Engineer: The target is a DUF1428 family protein from Bacillaceae: MYTVLCFFRVKKKNVEQFVKMTRKSGDILESHGTISHHVYFSNMLTGRQGSMGVLNLMEVDEDEELLMAQSVFNSEDHYYEVMKSVKSNDMIHYLDEYLKDLVEMTRVVTSSFTTKHPQ

The starting design is a 65-residue minibinder: GAEEMAEAAKKIASKIVDAYFEGGTAKKAMKKVLGKLSEEELDLTVKYMQKFFPEKRAELEKAQQ

Modelled complex:
């Protein structure tokens, strides 16, 4: 399993539009092979039981919400296959442009994780 | 009704796709239209856009030959 997590700081006034369009982008990714795509709203961002909360790592303004999108793939190779499949997809490109107007890309945090221990 | 919403979504989708390839002011204006659609209107419009994008791209590529 290979997963990509993206964290977005989105102005509260734009959250509804951002979520709607991100979900449509996710629907297209799923139609090209992505196992699952979900958008998550923040719930508990402070530390629990002595742990550190995510707000110590990411600054979220009072007029913003922290959102997370997760995409799941069978493997890293599968991820690249899907990305290649959508590369020329005009609808994905359109949605990407739309979403980039709603966030500051330098404040987007992207990560990937795998259940396979890397060499 | 459902037929009226579908025809409206089809018309909006066609305009968005045309504006995308035209670029500039047309493209910007149509992003605003898309953002104002209800969830149901958006679902239908996106479905038609997915159909129309490859059709329009093929049309434009053929015109360049």

How does it sit?

Analyst: Every structure and effect here comes from computed predictions, not measurement. Binder Ile16 and Tyr20 in helix 1, Leu34 in helix 2, and Met49 and Phe53 in helix 3 surround target Tyr94. Binder Leu42 and Val46 rest against target Met21 and Met91, respectively. Salt bridges reach target Lys24, Asp90, Glu97 and Asp101.

Engineer: What's the verdict on binder substitutions Lys31 to Phe and Lys36 to Ala?

Analyst: Favourable: predicted binding improves, and both carry forward. In helix 2, Lys31 touches target Tyr98 and pairs with Asp101. Phe31 trades the salt bridge for packing across target Tyr94, Glu97, Tyr98 and Asp101, plus a backbone hydrogen bond to Tyr98. A ring plausibly suits those tyrosines, though its effect isn't separated from Ala36, which makes no lasting contact.

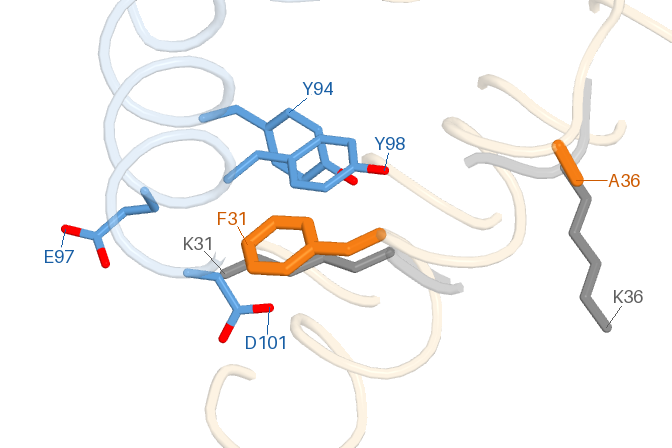
Lys31 to Phe and Lys36 to Ala (old gray, new orange), with target Tyr94, Glu97, Tyr98 and Asp101 (blue). Dashes in these pictures mark polar contacts in a single prediction; the text follows the consensus of the predictions, so the two can differ.

Engineer: How would you describe the impact of Ala26 to Gln, Met30 to Gly and Lys47 to Glu?

Analyst: Positive, by prediction, so this becomes the running best. Positions 26 and 47 stay off the target, and 30 still only grazes target Tyr94. Binder Tyr20 leaves target Asp90 to hydrogen-bond with Glu97, suggesting an indirect benefit.

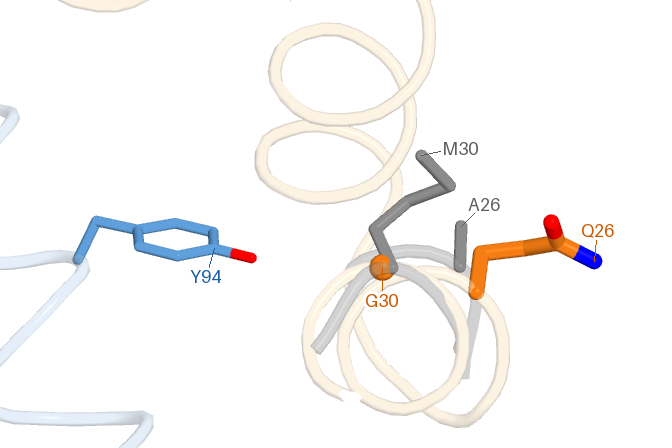
Met30 to Gly and Ala26 to Gln, with target Tyr94.

Engineer: Would Gln26 to Pro, Gly30 to Met and Phe31 to Asp tighten or loosen the grip?

Analyst: Loosen it greatly, as modelled. Asp31 hydrogen-bonds to target Tyr94 but replaces broad ring packing with a negative charge beside target Asp101. Repulsion is likely, and proline may also disturb helix 2.

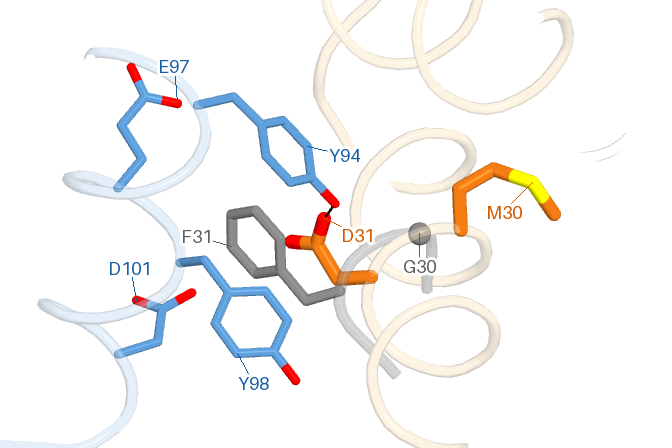
Phe31 to Asp and Gly30 to Met, with target Tyr94 and Asp101.

Engineer: Does binding rise after Ile16 to Phe, Leu34 to Glu and Leu37 to Phe?

Analyst: No, predicted binding falls steeply, with no reliable placement. Previously, Ile16 and Leu34 met target Tyr94, and loop residue Leu37 made a backbone hydrogen bond to target Lys20. Burying a charge or crowding in rings could be responsible.

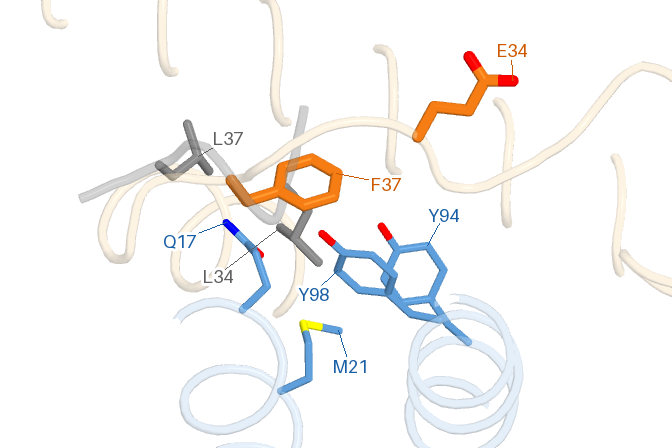
Leu37 to Phe and Leu34 to Glu, with target Met21 and Tyr94.

Engineer: Would a design with Gly30 to Asp and Glu39 to Met outcompete the running best?

Analyst: No, it is predicted to lose. Met39 in helix 3 newly reaches target Glu16 and Gln17, but the binder's hydrogen bonds to target Glu97 and Tyr98 disappear, perhaps outweighing that gain. Position 30 stays marginal.

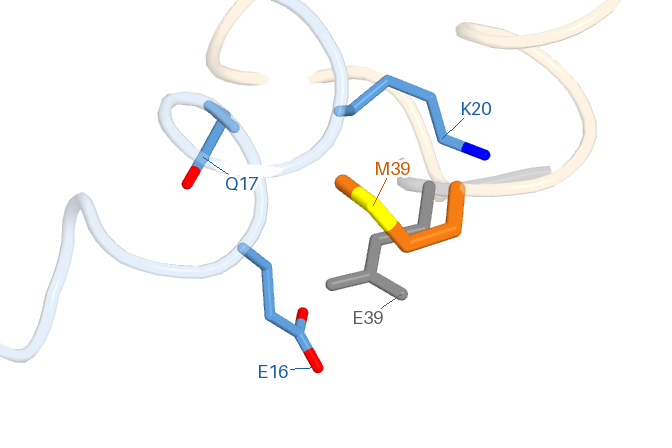
Glu39 to Met near target Glu16 and Gln17, the old binder overlaid on the new pose.

Engineer: Do Phe31 to Val and Phe53 to Tyr reduce affinity?

Analyst: Yes, predicted affinity drops sharply, and the pose becomes uncertain. Valine may be too short to replace the ring, while Tyr53 adds a hydroxyl where phenylalanine lay against target Asp90, Met91 and Tyr94. Either could hurt.

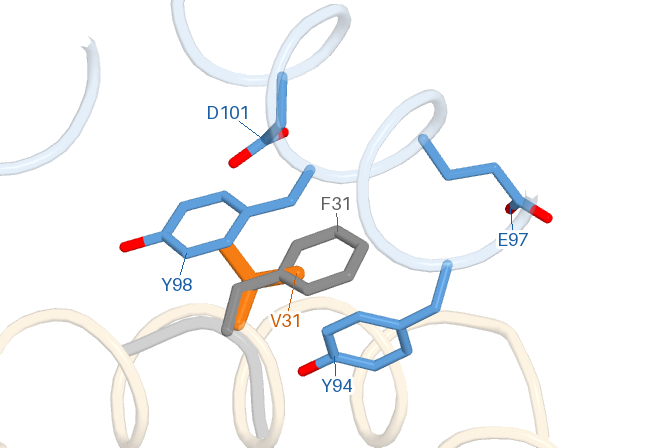
Phe31 to Val, overlaid on the earlier pose, with target Tyr94 and Tyr98.

Engineer: What's the verdict on Tyr20 to Leu and Gly35 to His?

Analyst: Unfavourable, with much weaker predicted binding. Leu20 still touches target Tyr94 but has no hydroxyl to bond with Glu97. His35 leans on target Gln17, and the backbone hydrogen bonds from binder positions 35 and 37 to target Lys20 vanish.

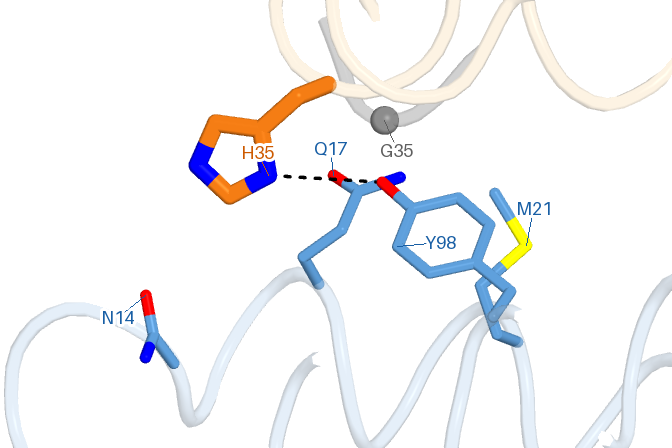
Gly35 to His, with target Gln17 and Met21.

Engineer: What is the impact of Lys27 to Phe and Phe31 to Leu?

Analyst: Strongly negative, the prediction says. Phe27 lies against target Tyr94 and Glu97 but cannot keep lysine's salt bridge to the latter. Leu31 retains both target tyrosines while losing Glu97 and Asp101. Hydrophobic contact alone seems insufficient along this acidic stretch.

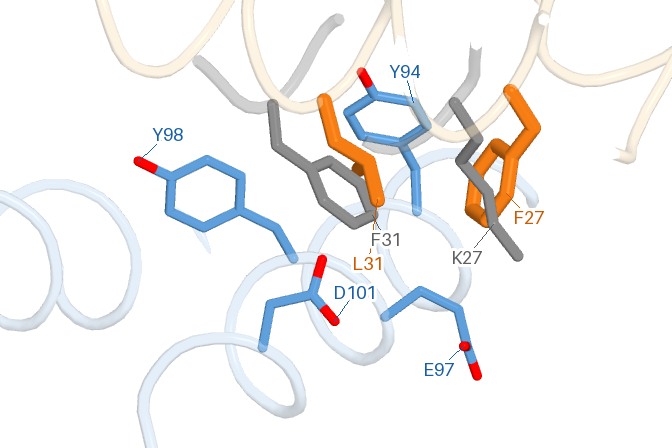
Phe31 to Leu and Lys27 to Phe, with target Tyr94 and Glu97.

Engineer: Would Lys27 to Arg and Phe31 to Tyr tighten or loosen the grip?

Analyst: Loosen it, in the prediction. Arg27 preserves the salt bridge to target Glu97, and Tyr31 keeps the ring's contacts except with that glutamate. Such similar contacts don't clearly explain the decline.

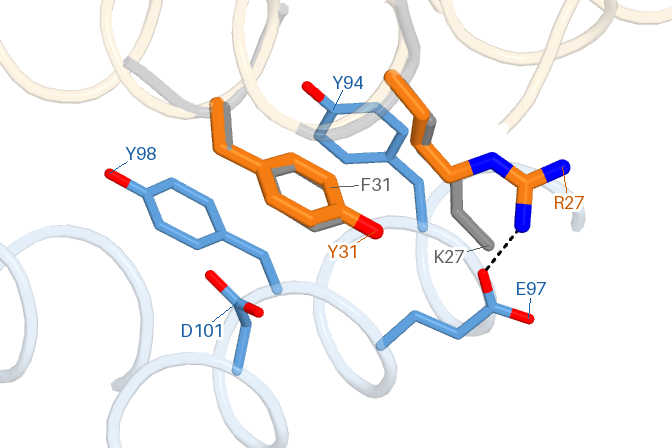
Phe31 to Tyr and Lys27 to Arg, with target Glu97 and Tyr98.

Engineer: Does binding rise after Gly30 to Met, Phe31 to Lys and Ala36 to Lys?

Analyst: No, computed binding falls a long way with these starting residues restored. Lys31 regains its salt bridge to target Asp101 but gives up Tyr94 and Glu97, and binder Lys28 loses its own bridge to that aspartate. The restored charge pair apparently cannot compensate.

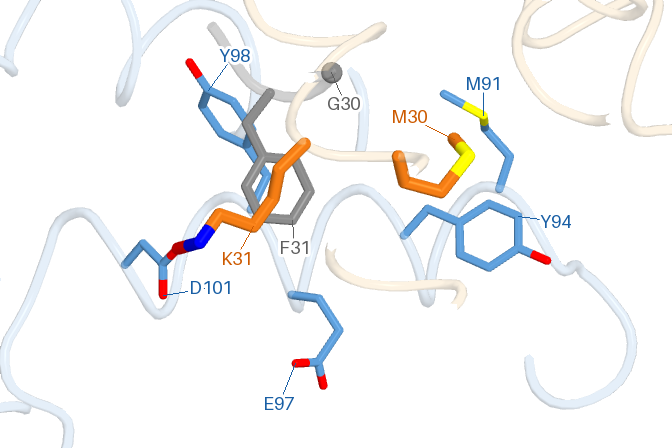
Phe31 to Lys and Gly30 to Met, with target Tyr94 and Asp101.

Engineer: Would Ile16 to Ala with Phe31 to Tyr outcompete the running best?

Analyst: Plausibly not; they are predicted to be evenly matched, so the running best stays. Ala16 nearly loses touch with target Tyr94, while Tyr31 still covers target Tyr94, Glu97 and Tyr98. Bulk at 16 seems dispensable, at least in this pairing.

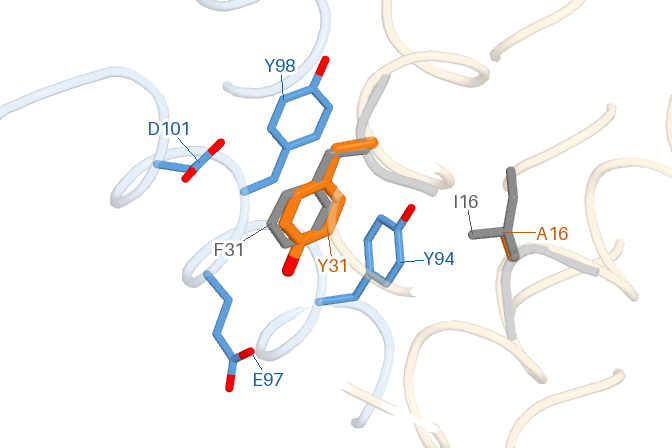
Phe31 to Tyr and Ile16 to Ala, with target Tyr94 and Tyr98.

Engineer: Do Val46 to Glu and Phe53 to Asn reduce affinity?

Analyst: Yes, expected affinity decreases greatly. Glu46 keeps valine's contacts and adds a salt bridge to target Lys24 and a hydrogen bond to Asn89. However, Asn53 loses the ring's hold on target Met91 and Tyr94, which probably matters more.

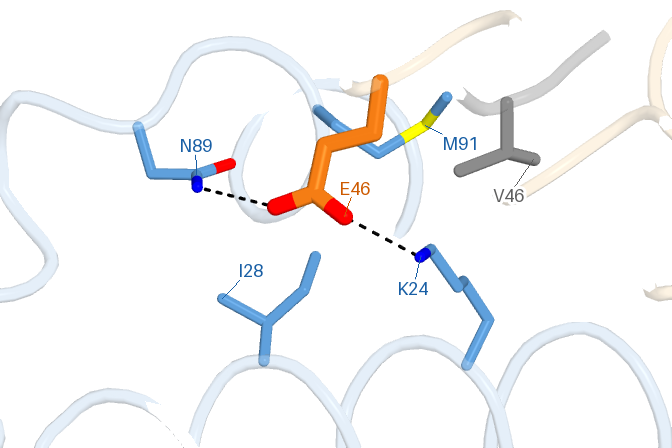
Val46 to Glu, with target Lys24, Asn89 and Met91.

Engineer: What's the verdict on Leu34 to Val and Pro54 to Phe?

Analyst: Unfavourable, with weaker predicted binding. Val34 keeps target Met21 but exchanges Tyr94 for Tyr98, and Phe54 loses proline's faint contact with target Asp90. Valine, shorter and less suited to helices, may fit less well.

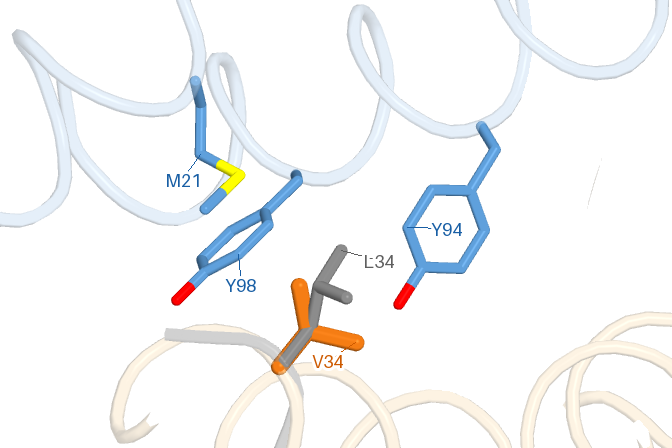
Leu34 to Val, with target Met21, Tyr94 and Tyr98.

Engineer: How would you describe the impact of Phe31 to Leu and Gly35 to Arg?

Analyst: Very negative, as computed. Leu31 no longer reaches target Asp101. Arg35 meets target Tyr98 and Leu102 but forfeits glycine's backbone hydrogen bond to target Lys20. As with histidine, bulk there may prevent a close approach.

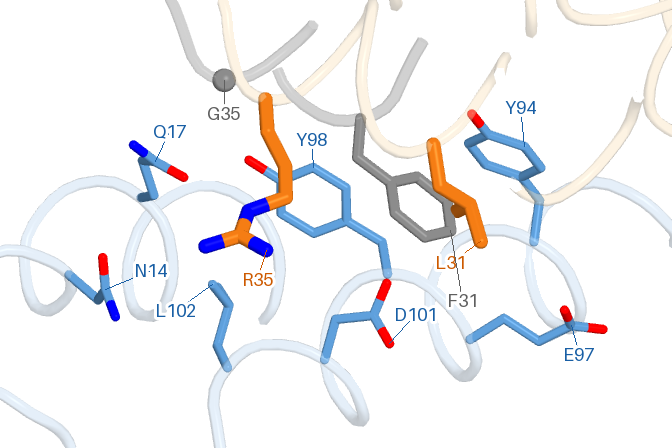
Phe31 to Leu and Gly35 to Arg, with target Tyr98, Asp101 and Leu102.

Engineer: Would Phe21 to Tyr and Phe53 to Leu tighten or loosen the grip?

Analyst: Tighten it, by prediction, and both carry forward. Leu53 keeps phenylalanine's contacts with target Asp90, Met91 and Tyr94. Binder Tyr21 now brushes that aspartate, and binder Pro54 settles against it. Leucine may fit more snugly, but neither substitution is tested alone.

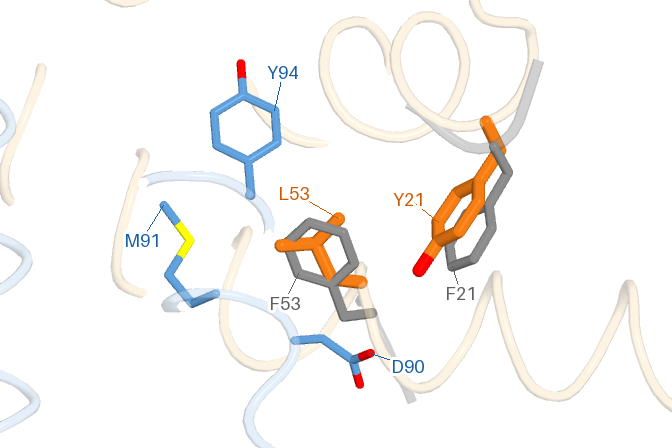
Phe53 to Leu and Phe21 to Tyr, with target Asp90, Met91 and Tyr94.

Engineer: Does binding rise after Phe31 to Ile, Leu34 to Gln and Val46 to Ile?

Analyst: No, predicted binding plunges, leaving no trustworthy pose to inspect. The ring at 31 is gone, and polar glutamine replaces a leucine that lay among target Met21, Tyr94 and Tyr98. Both are plausible causes.

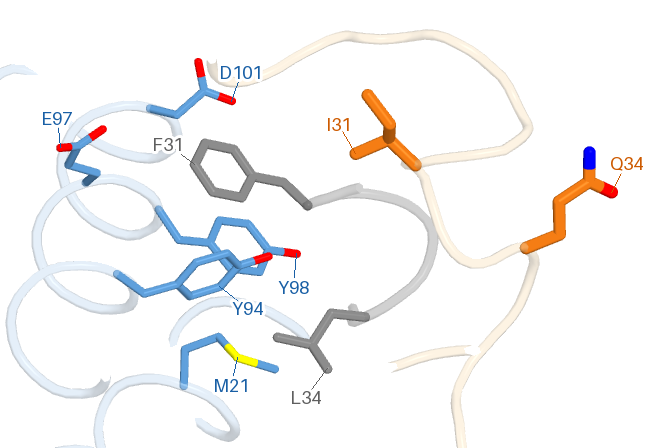
Phe31 to Ile and Leu34 to Gln, overlaid on the earlier pose, with target Met21 and Tyr98.

Engineer: Would Met49 to Ile with Leu53 to Val outcompete the running best?

Analyst: No, it is expected to lose heavily. Both helix 3 positions let go of target Tyr94, and Val53 also loses target Met91. These side chains remain hydrophobic but probably lack the reach.

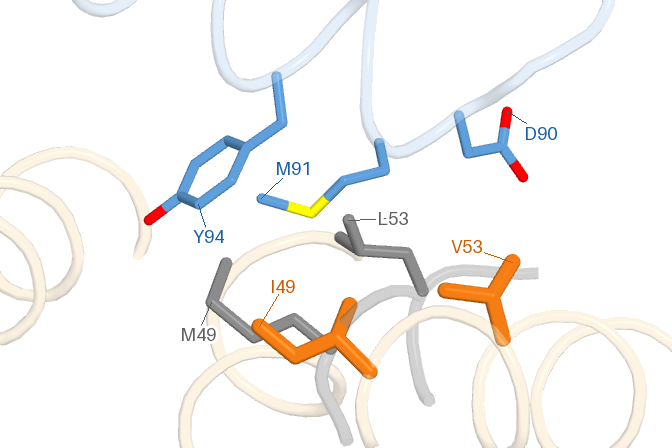
Leu53 to Val and Met49 to Ile, with target Met91 and Tyr94.

Engineer: Do Phe31 to Leu and Leu53 to Ala reduce affinity?

Analyst: Yes, modelled affinity is far lower. Leu31 loses target Glu97 and Asp101, while Ala53 keeps only target Met91. New hydrogen bonds, including binder Tyr21 to target Asp90, apparently cannot replace the packing.

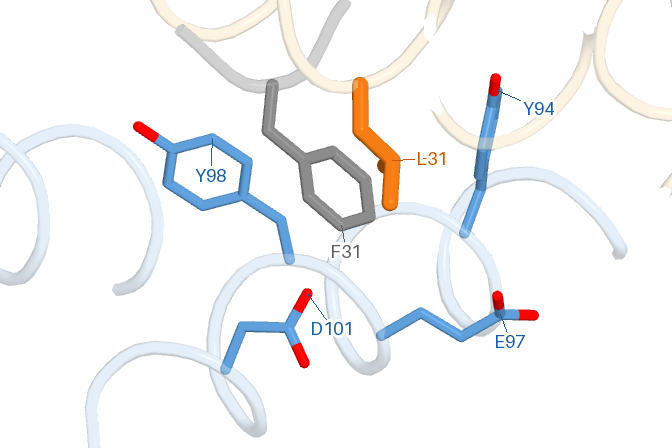
Phe31 to Leu, with target Tyr94, Glu97, Tyr98 and Asp101.

Engineer: Which design is best overall?

Analyst: The one combining Phe21 to Tyr, Ala26 to Gln, Met30 to Gly, Lys31 to Phe, Lys36 to Ala, Lys47 to Glu and Phe53 to Leu. It has a confident predicted interface and is expected to bind far better than the start: GAEEMAEAAKKIASKIVDAYYEGGTQKKAGFKVLGALSEEELDLTVEYMQKFLPEKRAELEKAQQ

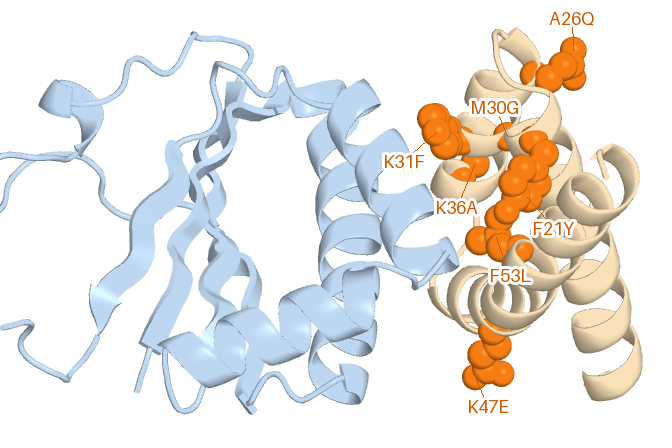
The final complex, target pale blue and binder pale orange, with changed side chains as orange spheres.

Engineer: What does this target want from a binder?

Analyst: The predictions favour hydrophobic cover over target Met21, Met91, Tyr94 and Tyr98. On the binder, that means an aromatic ring at 31, preferably phenylalanine, leucine at 34 and 53, and methionine at 49.

Around that core, they favour binder Tyr20 and Lys27 for target Glu97, and a small Gly35 for backbone bonding to target Lys20. Binder Lys28, Asp43 and Arg57 pair with target Asp101, Lys24 and Asp90, respectively, though those positions are never varied.

They disfavour charged or aliphatic residues at 31, polar ones at 34, bulk at 35 and short side chains at 53. Since the substitutions come in groups, each of these preferences remains an inference.